# Designing a minibinder against a PAP2 family phosphatase

Our target was a phosphatase PAP2 family protein from an Acidimicrobiales bacterium.

Target sequence: MTFDGWIDDRLDAVRGNPVIDRWMYSASVFGDDGKGWIAASLLTSLRKPEPARAFLRHLAWLGIESALVNGPAKGAVRRERPVHDRTHPHRLRRPSNSSFPSGHAASAATMATLLSEDGMAPLWWGIALSVAVSRVYVGVHHASDVAGGLAIGTAIGLAARHVRLPLVDPPPPAPPVDPA

Starting binder: LELIIKFLKAIFSDDEELMKKFMKELEEKIKEMEESDDDDEEEKYIVYVLYYFLYFYIKFRYD

Backbone model:
């Protein structure tokens, strides 16, 4: 039994539950096109000393993540998405690009990493994991696609914590001229 | 700030024609900034970030 099959079997036990179905579809909608993450970034950035710079930093890294994941990562790995049989009770989208890695999962991990810099890590990672799991639940990705997406997205988010983007991050302070 | 408001309107409207129109506006701004020498580097970077985000957003709309 594969990791993907094991995870899918565990999710099958709860597919069809109306509360869990709503939770999973809502989580997927939150991650669609990164809109939920853009809204979350905007709201959290409004409280920072330079709200526009904080928001643009999140947006820039979300764009970098999207370009890396949906371009070269998917192009380097050609993987077919799961085929749903007619007994599945879920509404299905069938994208034409590679299954690996999951773009929703990668975006979720990058944004959870960045938003957690300002606290509330359990909230952001709770949402991110809900979005990630929802992609397997609705049948558009294998579990390993999602795991790969989470790993790549987290790596990008961690790199973003250490890489300064000169035009959106504040410049370093000037060195002191004379110590007091 | 006006550019960020226009960006948000374009993204949350789901109107692909509005996004493309705003991208053209940003593209023209980039040309103007490159011709006038870049004393306003902050605005230049804002314009680049918004333009390239929209470019990839339209290109990679599906997961």
């Amino acid at each position: 039994m594969t990791f993907d099959g094991w995870i899918d079997d565990r999710l099958d036990a709860v597919r069809g539950n109306p509360v869990i179905d709503r939770w999973m579809y809502s989580a997927s909608v939150f991650g669609d096109d990164g809109k939920g993450w853009i809204a979350a970034s905007l709201l959290t950035s409004l409280r920072k000393p330079e709200p526009a710079r904080a928001f643009l930093r999140h947006l820039a890294w979300l764009g970098i993540e999207s370009a890396l994941v949906n371009g070269p990562a998917k192009g380097a790995v050609r993987r077919e998405r799961p085929v749903h049989d007619r007994t599945h009770p879920h509404r299905l989208r069938r994208p034409s690009n590679s299954s690996f890695p999951s773009g929703h999962a990668a975006s979720a991990a990058t944004m959870a990493t960045l938003l957690s810099e300002d606290g509330m890590a359990p909230l952001w990672w709770g949402i991110a994991l809900s979005v990630a799991v929802s992609r397997v639940y609705v049948g558009v990705h294998h579990a390993s696609d999602v795991a790969g997406g989470l790993a790549i997205g987290t790596a990008i988010g961690l790199a973003a914590r250490h890489v300064r983007l000169p035009l959106v991050d504040p410049p370093p302070p000037a060195p002191p001229v004379d110590p007091a | 700030l006006e550019l960020i408001i226009k960006f948000l309107k374009a993204i949350f409207s789901d109107d692909e024609e509005l996004m493309k129109k705003f991208m053209k506006e940003l593209e023209e701004k980039i040309k103007e900034m490159e011709e006038s020498d870049d004393d306003d580097e902050e605005e230049k970077y804002i314009v680049y970030v918004l333009y390239y985000f929209l470019y990839f957003y339209i290109k990679f709309r599906y997961d």

Every structure and binding outcome here was computed, and none was measured.

## D14G+I46T

In predicted binding, D14G+I46T was a step backward from the parent, our best design so far. The binder's loop residue Asp14 had formed a salt bridge with target Lys35, and Ile46, in its third helix, had rested against target Leu56. The new design could not be placed reliably, so we couldn't tell which mutation mattered. We kept the starting binder.

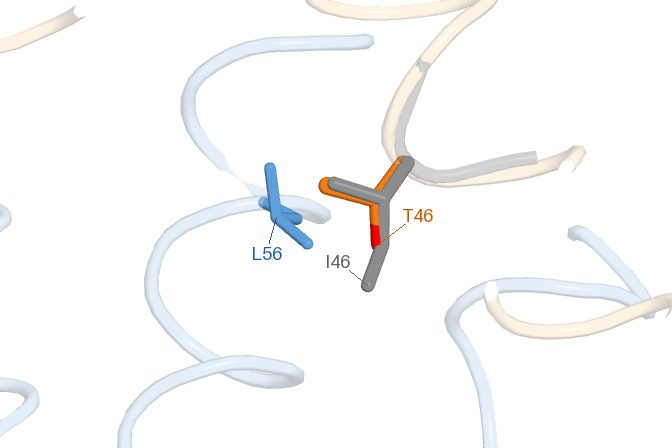
I46T beside target Leu56, with the variant laid onto the parent's pose, the old side chain gray, the new one orange and the target blue. Each close-up shows one of several predicted models, with close polar atoms joined by dashes; the description keeps to bonds found in a majority of the models.

## K9I+V49T+R61P

With K9I+V49T+R61P, modelled binding moved upward. Binder position 9 had no lasting target contact either way. In the third helix, Thr49 kept valine's contacts with target Leu56 and Ala60 but let go of Leu59. In the tail, Arg61 had grazed target Asp33 and Arg93, whereas Pro61 grazed Asn70 and Asn97, and neighboring Tyr62 gained a hydrogen bond to target Ser107. Perhaps proline steadied the tail, though the credit couldn't be divided. This became the parent.

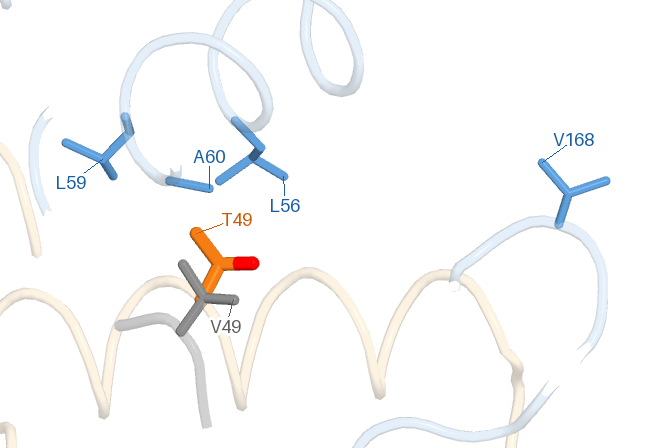
V49T with target Leu56, Leu59, Ala60 and Val168.

## Y57H

With Y57H in place, the binder plausibly bound better, the model suggested. Both rings, late in the third helix, lay against target Asp33, and the smaller histidine may have suited that acidic neighbor. Elsewhere, binder Tyr45 gained a hydrogen bond to the target's Pro166 backbone, while Ile11 loosened from target Lys35. The contacts offered no clear explanation, but we carried His57 forward.

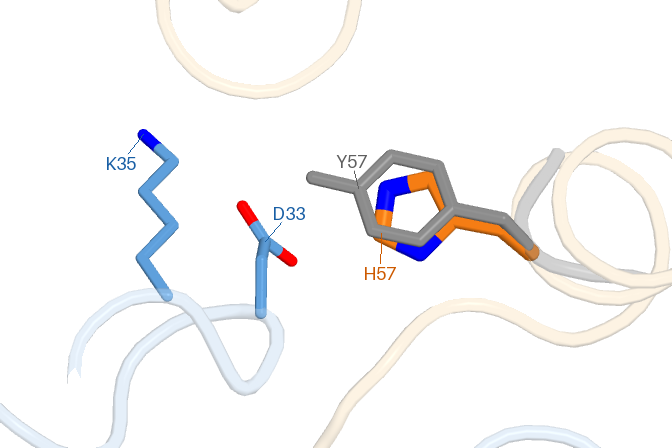
Y57H with target Asp33 and Lys35.

## I11Y

Under I11Y, the predicted interface became stronger. Ile11, in the binder's first helix, had only brushed target Lys35 and Ile38. Tyrosine packed against both and against Asp33, and hydrogen-bonded to the Asp33 backbone. A longer side chain with a polar tip apparently bridged a gap that isoleucine left open. Along the same helix, Ile4 and Leu8 picked up target Leu56 and Leu42, respectively. Tyr11 stayed.

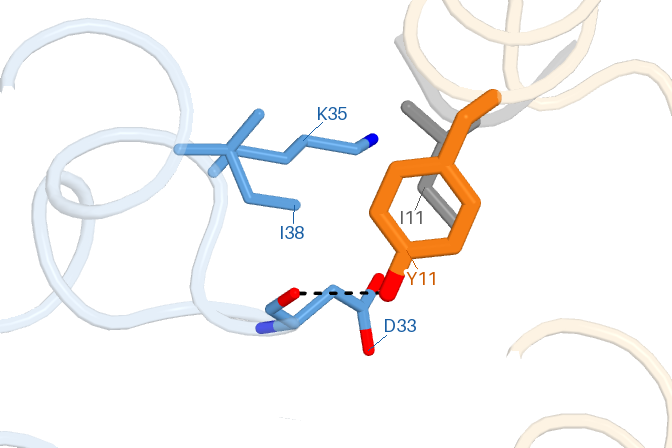
I11Y with target Asp33, Lys35 and Ile38.

## L50N

L50N was likely a setback for predicted binding. Leucine and asparagine alike made only glancing contact from the third helix with target Leu56 and Leu59, so direct contacts told us little. An amide may have been costly to bury among those greasy side chains, or may have weakened the helix. We kept Leu50.

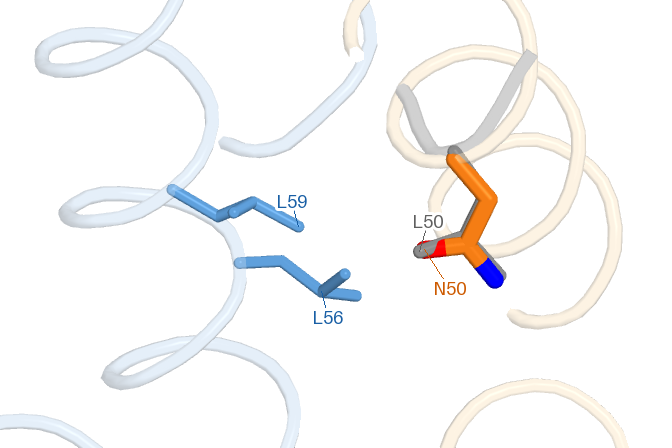
L50N with target Leu56 and Leu59.

## Y62L

In computed binding, Y62L fell behind the parent. The binder's Tyr62 had packed against target Asp32, Asp33 and His104, and hydrogen-bonded to Ser107 and the Gly31 backbone. Leucine touched Asp33 and Ser66 but had no hydroxyl to offer, probably a poor match for such polar surroundings. The parent stood.

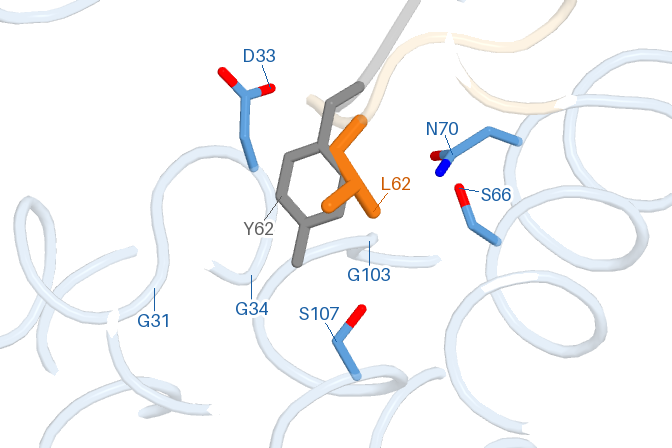
Y62L with nearby target residues, including Gly31, Asp33, Ser66 and Ser107.

## I46T+Y62S

After I46T+Y62S, modelled binding rose. The binder's Thr46 packed against target Leu56 as isoleucine had, and Leu50 now settled against it too. Ser62 gave up the tyrosine's contacts for a hydrogen bond to target Asp33. Set this beside the leucine result, and you might infer that position 62 needed a hydroxyl more than bulk, although serine was never tried alone. Both mutations joined the parent.

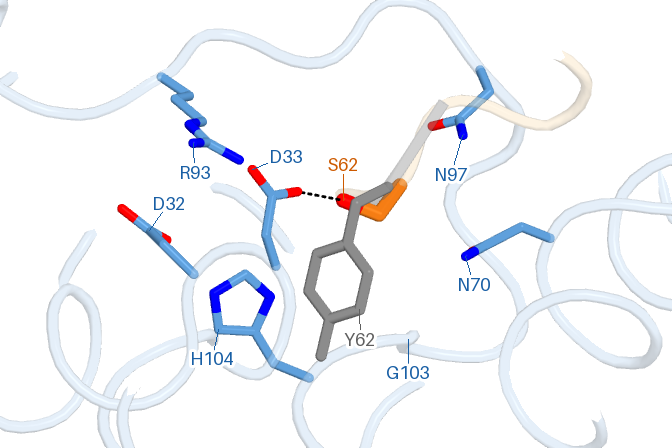
Y62S with nearby target residues, including Asp32, Asp33 and His104.

## Y11I+F56G+K59A

With Y11I+F56G+K59A, the binder was expected to bind worse. Returning to Ile11 removed the hydrogen bond and packing at target Asp33. Glycine erased binder Phe56's contact with target Ala67 and may have loosened the third helix, while position 59 had no lasting contact before or after. The earlier result at position 11 made it a suspect, but Gly56 could have contributed. We kept none of these.

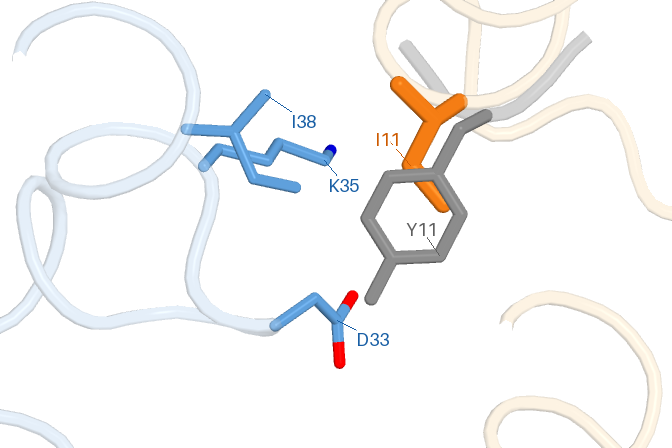
Y11I with target Asp33, Lys35 and Ile38.

## D15S

Under D15S, the predicted interface became neither stronger nor weaker. Neither side chain in this binder loop held on to the target, so the charge presumably mattered little. The parent kept Asp15.

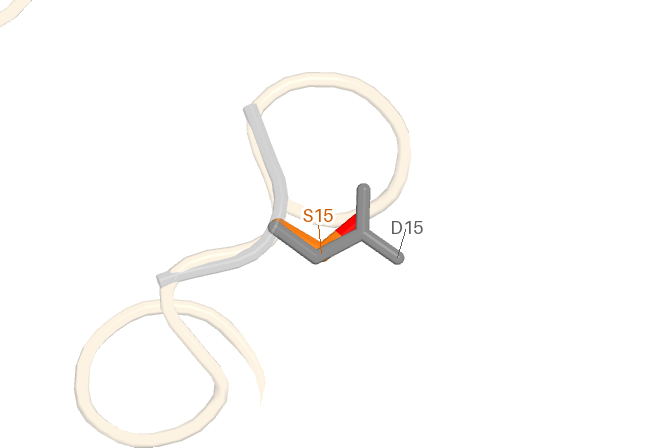
D15S, with no target residue close enough to draw.

## A10V

A10V was likely a wash, according to the model. This first-helix position made no persistent target contact as alanine or valine. Binder Leu50 slipped off target Leu56, at no evident cost. We stayed with Ala10.

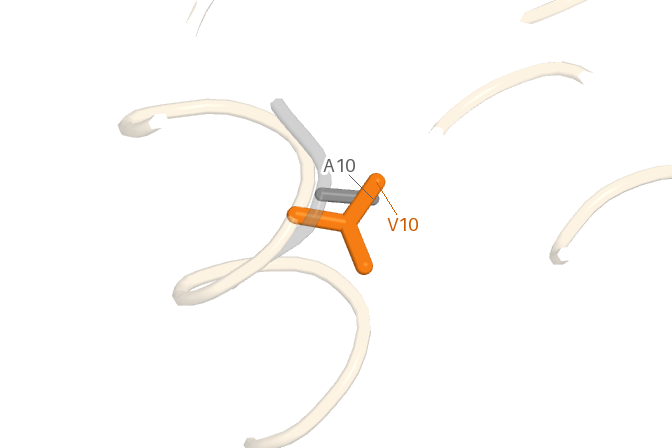
A10V, with no target residue near enough to show.

## Y11I+T46I+S62D

For predicted binding, Y11I+T46I+S62D was a step down from the parent. Binder position 11 again lost its hold on target Asp33. Ile46 still touched target Leu56, but binder Ile4 and Leu50 no longer did. Asp62 hydrogen-bonded to target His104 instead of Asp33, and its charge may have been unwelcome near that aspartate. With the causes tangled, we left the parent unchanged.

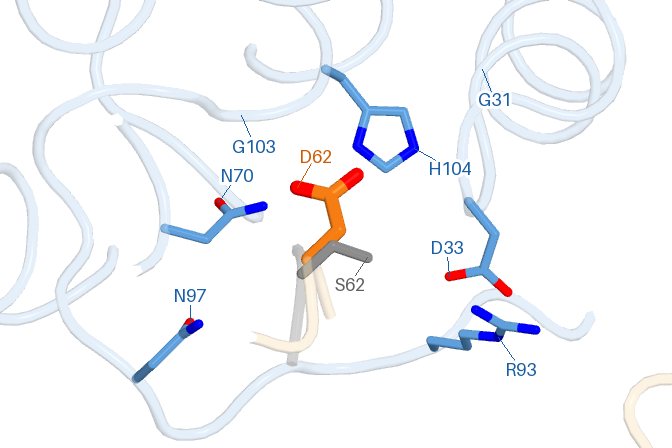
S62D with nearby target residues, including Asp33 and His104.

## L8W+Y45F+D63N

With L8W+Y45F+D63N, modelled binding dropped sharply. Trp8 added target Ala39 to its Leu42 contact, and Phe45 added Arg53 and Val168 to Leu56 and Leu167. But look at the binder's last residue. Asp63 had formed salt bridges with target Lys74 and Arg81, and hydrogen bonds with the Gly103 and His104 backbone and the His104 and His141 side chains. Asn63 kept only a hydrogen bond to His104. Losing a negative charge in that basic pocket was the likeliest cause, though it wasn't tested alone. We discarded this design.

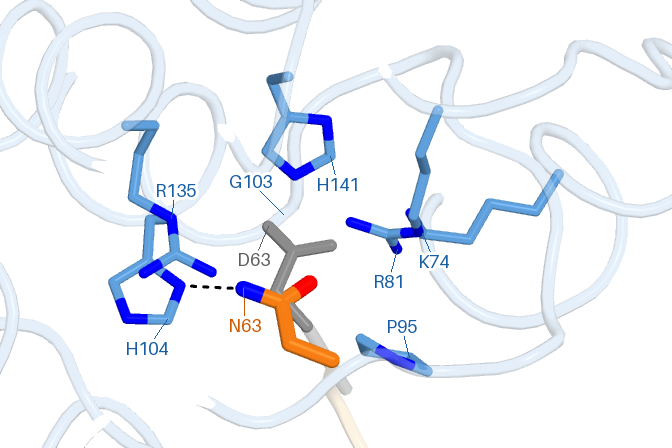
D63N with nearby target residues, including Lys74, Arg81, Gly103, His104 and His141.

## Y11I+D14G

With Y11I+D14G, the binder plausibly bound worse in the model. Ile11 once more gave up tyrosine's grip around target Asp33. Gly14 lost the salt bridge to target Lys35, though it also removed a negative charge close to Asp33. In the binder's tail, Pro61 and Ser62 lost their hydrogen bonds to target Asn97 and Asp33. The parent stood.

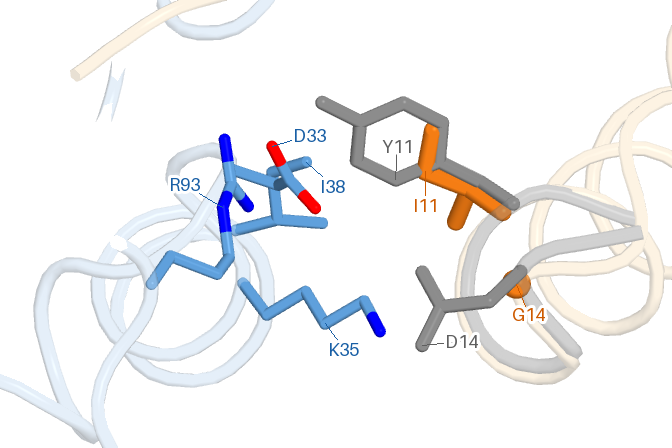
Y11I+D14G with target Asp33, Lys35, Ile38 and Arg93.

## D37G+F56L

Under D37G+F56L, the computed interface was about as strong as before. Binder loop position 37 had no stable target contact either way. Leu56 covered target Ala67 as phenylalanine had, suggesting that an aromatic ring wasn't essential there. A few contacts shifted elsewhere, and with no net gain we kept the parent.

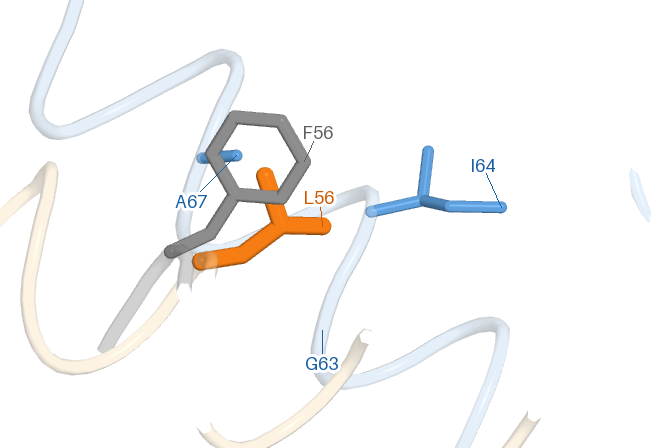
F56L with target Gly63, Ile64 and Ala67.

## F7H+P61S

F7H+P61S was likely a major setback, by the model's estimate. The binder's Phe7 had packed against target Leu59 from the first helix, and the Pro61 backbone had hydrogen-bonded to target Asn97. No trustworthy pose emerged for the new design. A polar ring on a greasy patch, a floppier tail, or both could have been responsible. Neither mutation was kept.

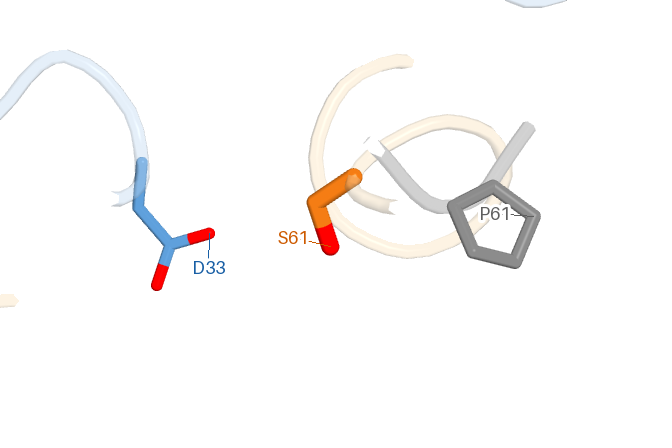
P61S with target Asp33.

## F7R+E41L+Y45V

In predicted binding, F7R+E41L+Y45V was a long step backward. Arginine put a charge where binder Phe7 had met target Leu59. Valine shortened Tyr45, which had lain against target Leu56 and Leu167, while Glu41 had only skimmed Leu167 and Pro170. Again the binder couldn't be placed reliably. Both designs that replaced Phe7 thus fared badly, hinting that it mattered, though neither isolated it. We retained the parent.

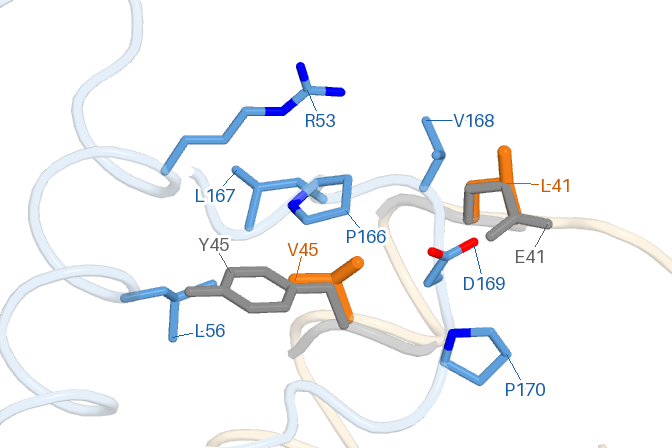
Y45V and E41L with nearby target residues, including Leu56, Leu167 and Pro170.

## F53W+P61R+S62E

After F53W+P61R+S62E, modelled binding fell steeply. In the third helix, Trp53 touched the same target residues as phenylalanine: Ile38, Leu59, Leu62 and Gly63. Arg61 and Glu62, however, lost the hydrogen bonds to target Asn97 and Asp33 and found no lasting replacements. Binder Asp63 also lost some of its hold on target Gly103 and His104. That pointed toward a disturbed tail, although crowding by tryptophan remained possible. The design was set aside.

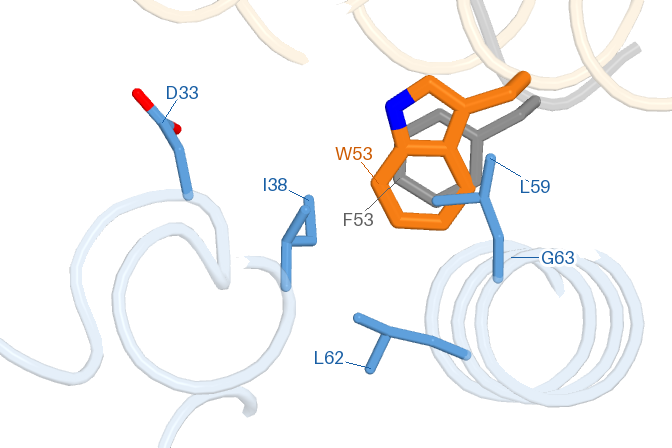
F53W with target Asp33, Ile38, Leu59, Leu62 and Gly63.

## L1M+D14G+E27K

With L1M+D14G+E27K in place, the binder was predicted to bind better. Binder position 1, at the terminus, and position 27, in the second helix, made no sustained target contact before or after. Gly14 only brushed target Lys35, giving up the salt bridge but also the like-charge approach to Asp33. That trade may have been tolerable here, yet D14G had also appeared in two losing designs, and the contacts didn't explain the gain. All three mutations were carried forward.

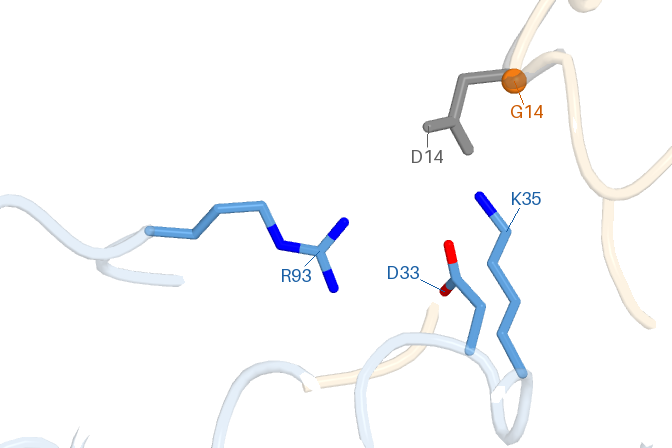
D14G with target Asp33, Lys35 and Arg93.

## What the predictions favored

That last design was the best overall, with a confidently modelled interface and far better predicted binding than the starting binder.

Final binder: MELIIKFLIAYFSGDEELMKKFMKELKEKIKEMEESDDDDEEEKYTVYTLYYFLYFHIKFPSD

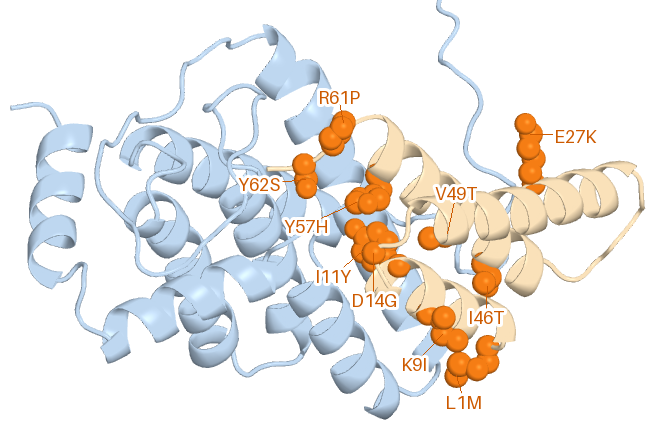
The whole final complex, with the target pale blue, the binder pale orange and the side chains that differ from the start as orange spheres.

So what did this target want? The predictions favored a hydrophobic face, with binder Ile4, Phe7, Leu8, Phe12, Leu50 and Phe53 covering the target's helical surface around Ile38, Leu42, Leu56 and Leu59. Binder Tyr45 reached target Leu167, and Glu42 paired with target Arg53. Threonine was accommodated at binder positions 46 and 49, and either phenylalanine or leucine served at 56.

Around target Asp33, they favored side chains able to donate hydrogen bonds: the binder's Tyr11 and His57, each supported by a single mutation, and Ser62. In the tail, they favored Pro61 and an acidic Asp63 reaching into the target's pocket of Lys74, Arg81, His104 and His141.

They argued against asparagine at binder position 50, leucine at 62 and a return to isoleucine at 11. More tentatively, since these mutations came in combinations, they argued against polar residues at 7, glycine at 56, acids at 62 and neutralizing the side chain of Asp63.